# Side-chain preferences of a minibinder against an immunity protein 35 domain

The site posed a mixed chemical problem: a binder had to cover small and nonpolar residues on the target's strands while accommodating the acidic and basic side chains around them. The target was an Immunity protein 35 domain-containing protein from Flavobacteriales, and the binder was a helical minibinder of 84 residues. All structures and outcomes here reflect computed views of the interface, not laboratory measurements.

Target sequence: MMITKEEAYHKIKSYLDKNINYSSIDSVDKIALTLKDEMAYPIAYGKYKGEKINYYAISYGEIWGMEERSMGILIHAKSGEILYIITPHGYLDIDEEE

Starting binder: NEKRRFAIDASLLRITIIISTAKNFTPEEREKQRKKLRQIIAEIKELGGLDELRKHAKELREASSPEQALAVDDLERMIREAEQ

Co-folded model of the target and the binder:
Amino acid sequence: MMITKEEAYHKIKSYLDKNINYSSIDSVDKIALTLKDEMAYPIAYGKYKGEKINYYAISYGEIWGMEERSMGILIHAKSGEILYIITPHGYLDIDEEE
Amino acid sequence: NEKRRFAIDASLLRITIIISTAKNFTPEEREKQRKKLRQIIAEIKELGGLDELRKHAKELREASSPEQALAVDDLERMIREAEQ
Repeated sequence: MMITKEEAYHKIKSYLDKNINYSSIDSVDKIALTLKDEMAYPIAYGKYKGEKINYYAISYGEIWGMEERSMGILIHAKSGEILYIITPHGYLDIDEEE
Repeated sequence: NEKRRFAIDASLLRITIIISTAKNFTPEEREKQRKKLRQIIAEIKELGGLDELRKHAKELREASSPEQALAVDDLERMIREAEQ
């Protein structure tokens, strides 16, 4: 049983509010659910690397110098575990103790 | 090198997320999306990853919903522009 998009958004926003100095975040109605059957490739990084899973993703922005850079953040659609962040330089681990 | 490959792969996934979130955009949101895509494409081009990007865009077209079609149209056009 999957968490709702609203639950996924809340978890992501709570993490970002606490841990990231973000400049913008897409609204909850923009959060995207990807089903494992839709995935061409498995998860690329972290704990679930090599697996196909259902996940939600959303974009947020960070100001780097004079420009806003677009980041992505993924959350497991069943467990609600935030998986990792995608930056222009690669992948960023999640700093949560749980 | 490994850093170059990671940066290309991460940037392809950033594009996937942007395309996946492209639903019911206002004209302002669509222009903001275009700016994000142009920035990422330029980064991929500097890394020498345009062949990987072209393949990725083809996969996105095949997987895209009607709601995402305009975003995929934009992506394909921008890739062609970057190849010139």

Binder helix 1 lay against the target's strands, helix 2 supplied salt bridges, and helix 3 reached target Y41. Each round altered the incumbent, meaning the best design up to that point. Residues belong to the binder unless marked as the target's.

## Helix 1 and a neighbouring charge pair

Round 1 combined D9->Q/E29->R. D9 in helix 1 had grazed target Y91, and E29 in helix 2 had formed a salt bridge with target K30. Once these substitutions were made, the binder was predicted to grip more loosely than the starting design, which remained the incumbent. The variant could not be placed reliably. Facing a lysine with an arginine may have caused repulsion, although the two substitutions were not separated.

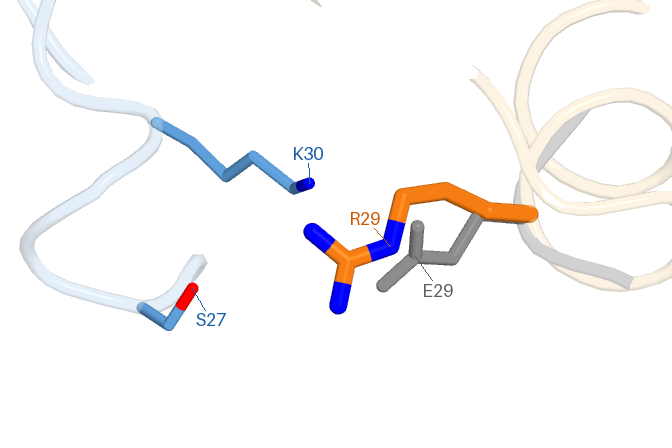
E29->R near target S27 and K30, with the variant overlaid on the earlier design's pose (old side chain gray, new one orange, target residues blue). These views use one predicted model apiece and draw its polar contacts as dashes; some don't hold up in repeat predictions, and the text doesn't count them.

Round 2 tested D9->V/R14->S. D9 had brushed target Y91, while R14 had hydrogen-bonded to the backbone of target S70 and lain against target I86, T87 and P88, near the like charge of target R69. The computed result for binding was a loss relative to the incumbent. No dependable pose emerged. Serine probably could not span the space that arginine had filled, but valine may also have contributed.

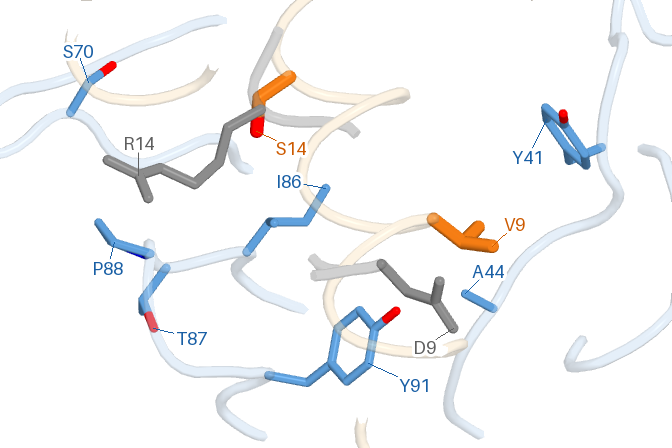
D9->V/R14->S with target S70, I86, T87, P88 and Y91.

Round 3 introduced L13->Q in helix 1, where leucine had rested on target Y84 and I86. It proved a winner for predicted binding by a wide margin and became the incumbent. Q13 only skimmed target I86 and Y91, so direct contacts did not explain the gain.

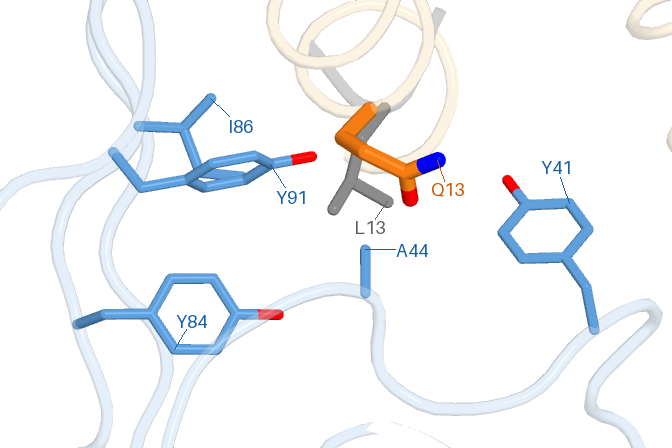
L13->Q beside target Y84, I86 and Y91.

Round 4 replaced that lightly engaged glutamine through Q13->Y. For modelled binding, the substitution was harmful, and Q13 was kept. The tyrosine reached target Y41 and A44, and I17 gained contact with target I86. Leucine and tyrosine both packed more than glutamine yet ranked below it, suggesting that a flexible polar residue let the helix seat better.

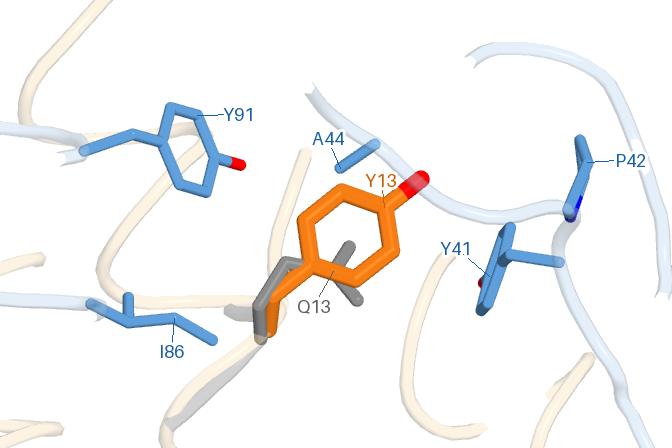
Q13->Y among target Y41, A44, I86 and Y91.

Round 5 made I17->M, one helical turn along, where isoleucine had covered target A57, I58 and G72. Against the target, this form was predicted to perform far worse than the incumbent. Methionine touched target A57 and L74, while R14 left target T87 and P88. New contacts, including a salt bridge from K23 to target E38, did not compensate. The longer, unbranched chain probably fitted this alanine and glycine surface less well.

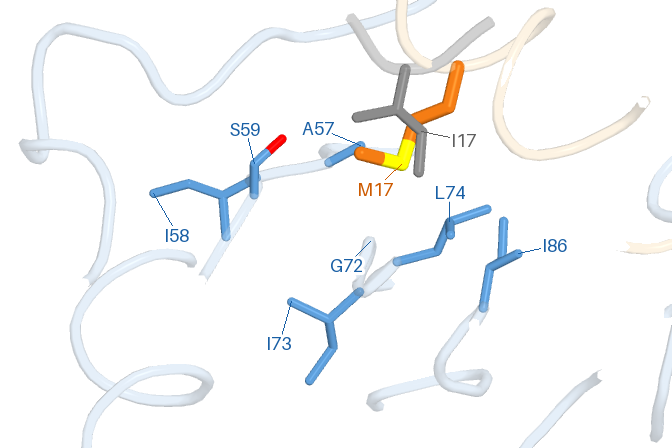
I17->M against target A57, I58, G72 and L74.

## The salt bridges of helix 2

Round 6 applied E29->Y to the salt-bridge partner of target K30. The expected effect on affinity was strongly detrimental. Tyrosine hydrogen-bonded to target D26 and lay against target D26 and K30, while F25 lost its contact with that lysine. Together with round 1, this suggested that the negative charge mattered at position 29.

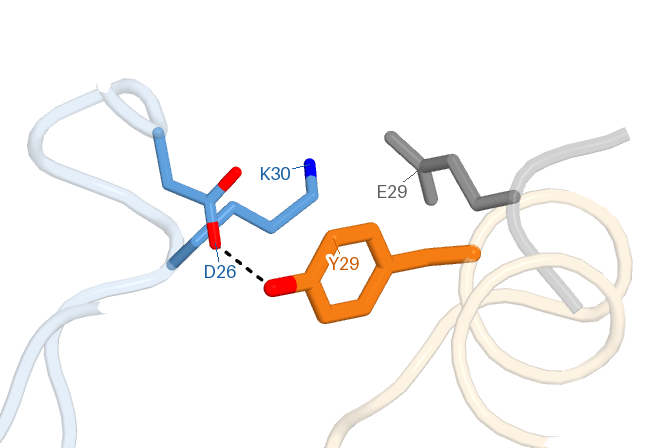
E29->Y with target D26 and K30.

Round 7 reversed a charge with E43->R, where glutamate had paired with target R69. With this substitution, the binder was modelled to hold the target more loosely than the incumbent did. R43 lay against target P88 and hydrogen-bonded to its backbone and to target H89. R14 gained hydrogen bonds but again left target T87 and P88. The new bonds apparently did not repay the lost salt bridge and packing.

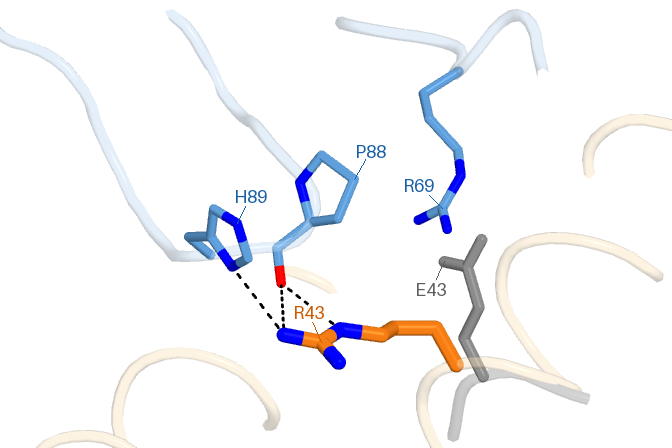
E43->R near target R69, P88 and H89.

## The length of helix 1 and its surroundings

Round 8 placed F6->I near the start of helix 1, where phenylalanine had leaned on target G90 and Y91. The computed result for binding was a large gain, and the variant became the incumbent, carrying I6 and Q13. Isoleucine made only glancing contact with target H89 and G90. Removing the ring may have allowed the helix to settle more comfortably against this turn of the target.

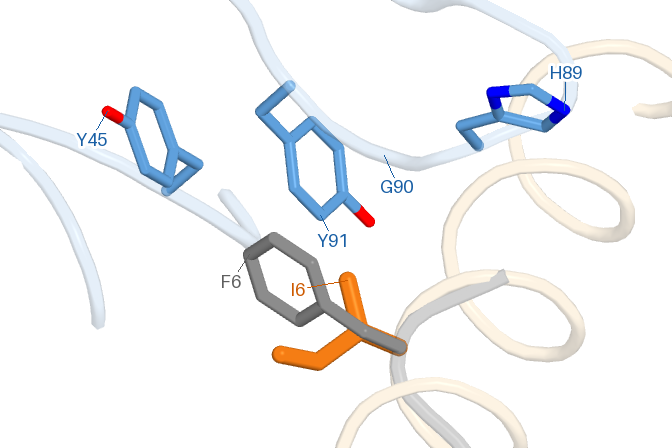
F6->I beside target H89, G90 and Y91.

Round 9 tested T21->S at the other end of helix 1, where threonine had touched target K30. It was judged neutral for predicted binding and was not carried forward. Serine kept that contact and added a hydrogen bond to the backbone of target K30, so the threonine methyl group appeared dispensable.

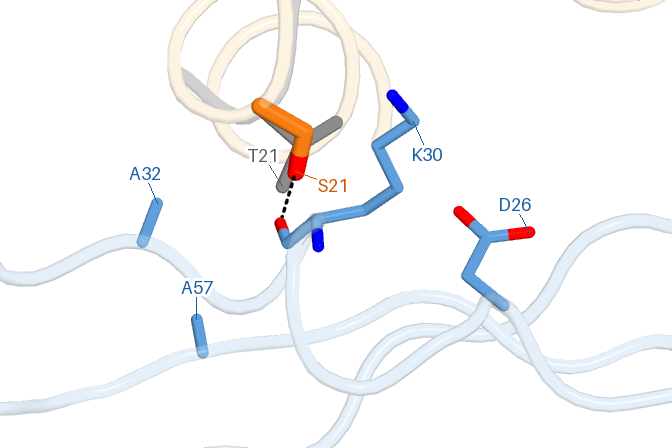
T21->S near target D26, K30 and A32.

Round 10 paired I17->L/Q39->Y. I17 had covered target A57, I58 and G72, and Q39 in helix 2 had hydrogen-bonded to target E67 and the backbone of target E68. For modelled binding, the pair was very harmful. Leucine retained the partners of isoleucine, tyrosine exchanged the hydrogen bonds for contact with target R69, and T21 lost target K30. Either the altered branching at position 17 or the missing polar bonds could have been responsible.

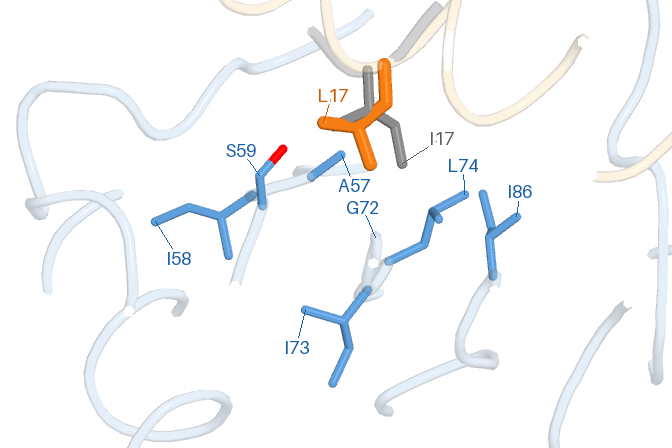
I17->L against target A57, I58 and G72.

Round 11 made R14->F, replacing the arginine that had linked the backbone of target S70 with target I86, T87 and P88. This form was predicted to perform far worse against the target than the incumbent. The ring lay on target S70, M71, G72 and I86, and the pose shifted, moving I17 from its usual patch to target L74. Like serine in round 2, phenylalanine lacked arginine's combination of reach and hydrogen bonding, which probably helped to position the helix.

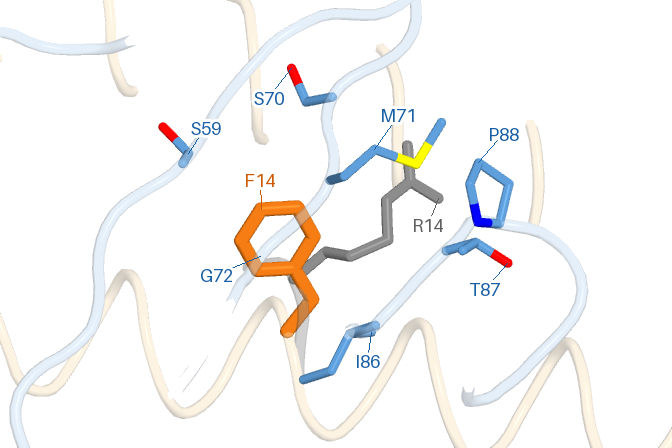
R14->F among target S70, M71, G72 and I86.

Round 12 introduced A10->M, where alanine had sat against target G90 and Y91. The expected effect on affinity was severely detrimental. No trustworthy pose was obtained. The helix probably approached the target too closely here to admit a long side chain.

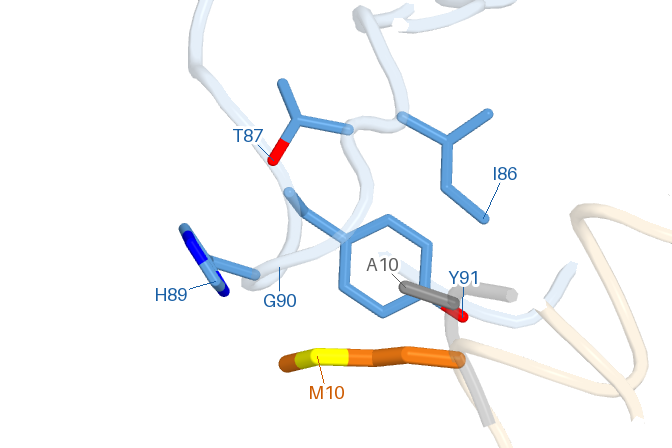
A10->M beside target I86, G90 and Y91.

Round 13 tested I6->Q, where isoleucine had just reached target H89 and G90. Once it was made, the predicted grip was looser than the incumbent's. Glutamine rested on target G90, but A7 lost contact with target H89. Since phenylalanine had also ranked below isoleucine, a compact aliphatic residue seemed to suit this position best.

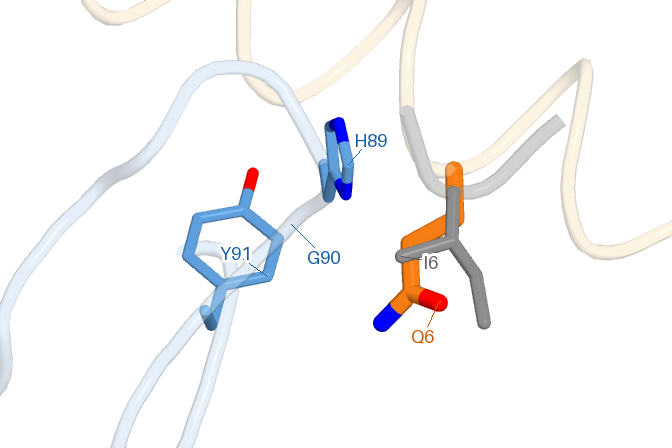
I6->Q with target H89, G90 and Y91.

Round 14 made S20->K, where serine had grazed target A32. The computed result for binding was parity with the incumbent, and S20 stayed. Lysine made only faint contact with target A32, T34 and E38 and formed no salt bridge, consistent with a largely exposed position.

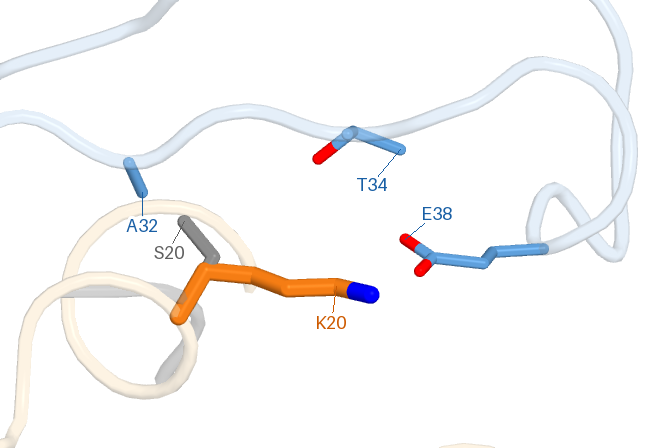
S20->K near target A32, T34 and E38.

Round 15 combined T16->F/Q39->H. T16 had made no persistent target contact, whereas Q39 had bonded to target E67 and the backbone of target E68. The pair was a loser for predicted binding. Phenylalanine scarcely reached target T34 and Y55. Histidine kept the bond to target E67 and touched target R69 but lost the backbone bond. That loss was shared with round 10 and may have mattered, although neither round isolated it.

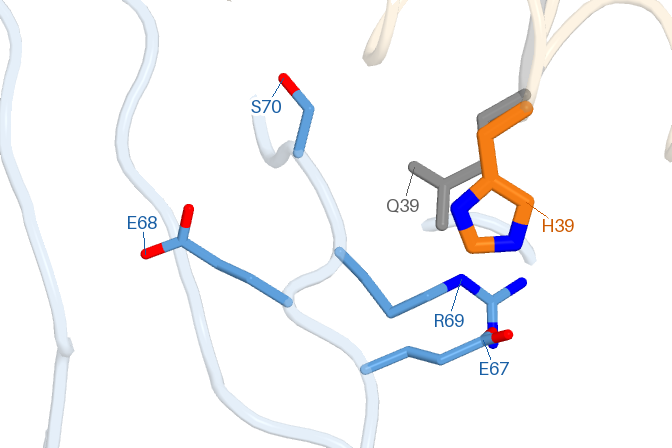
Q39->H beside target E67, E68 and R69.

Round 16 applied T21->L to the threonine resting on target K30. For modelled binding, it was highly damaging. Leucine contacted target I31 and A32 instead, and N24 engaged target K30. Meanwhile I17 lost target I58, and Q39 lost its bond to the backbone of target E68. Given that serine was tolerated, the extra bulk probably disturbed the wider interface.

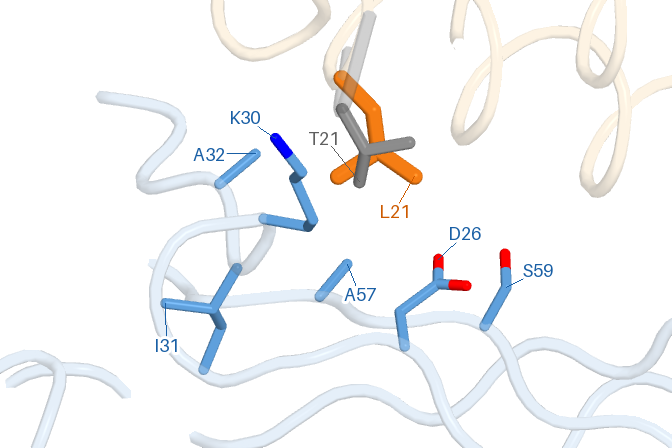
T21->L among target K30, I31 and A32.

## The connecting loop and helix 3

Round 17 paired F25->L/A63->R. F25, in the loop after helix 1, had lain against target K30, and A63 in helix 3 had brushed target E38 and A40. This form was predicted to perform better against the target and became the incumbent. Leucine preserved the contact with target K30, while arginine hydrogen-bonded to the backbone of target E38 and rested on target A40. H56 lost target Y41, and K23 approached the like charge of target K5. The longer reach from helix 3 may have outweighed those costs, but neither substitution was tested alone.

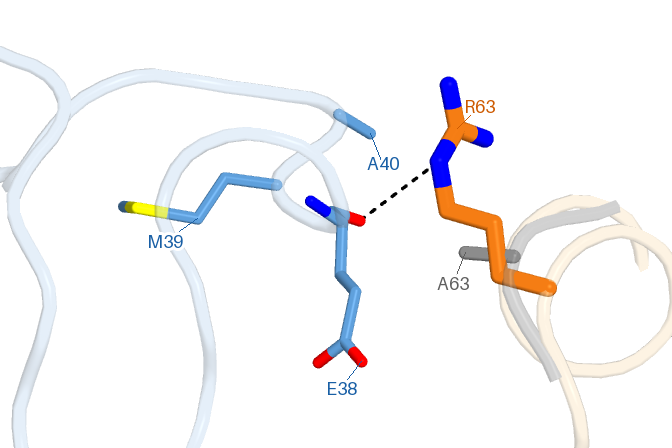
A63->R with target E38, M39 and A40.

## The interface as a whole

The best design carried F6->I/L13->Q/F25->L/A63->R. It had a confidently modelled interface and was predicted to bind far better than the starting design.

Final binder: NEKRRIAIDASLQRITIIISTAKNLTPEEREKQRKKLRQIIAEIKELGGLDELRKHAKELRERSSPEQALAVDDLERMIREAEQ

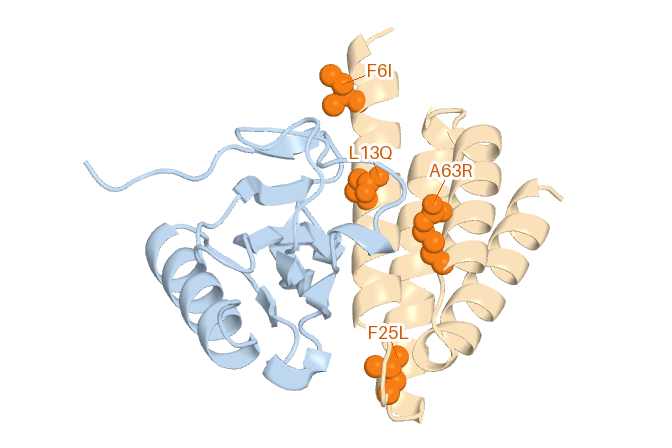
The whole final complex, with the target pale blue, the binder pale orange and side chains that differ from the start as orange spheres.

The predictions favored an interface carried by helix 1: a small A10 against target G90 and Y91, a long, hydrogen-bonding R14 reaching the backbone of target S70, and a branched I17 over target A57, I58 and G72. Around that core, they preferred light contact from isoleucine at position 6 and glutamine at 13, with a small hydroxyl residue at 21. Position 20 accepted serine or lysine.

On helix 2, they favored acidic E29 and E43 opposite target K30 and R69. Support for glutamine at 39, leucine at 25 and arginine at 63 came only from paired substitutions. The predictions argued against extra bulk at positions 10 and 21, methionine at 17, aromatic rings at 6, 13, 14 and 29, and reversal of the salt-bridge charges. Added contacts were a poor guide to predicted binding when they displaced existing packing or charge pairs.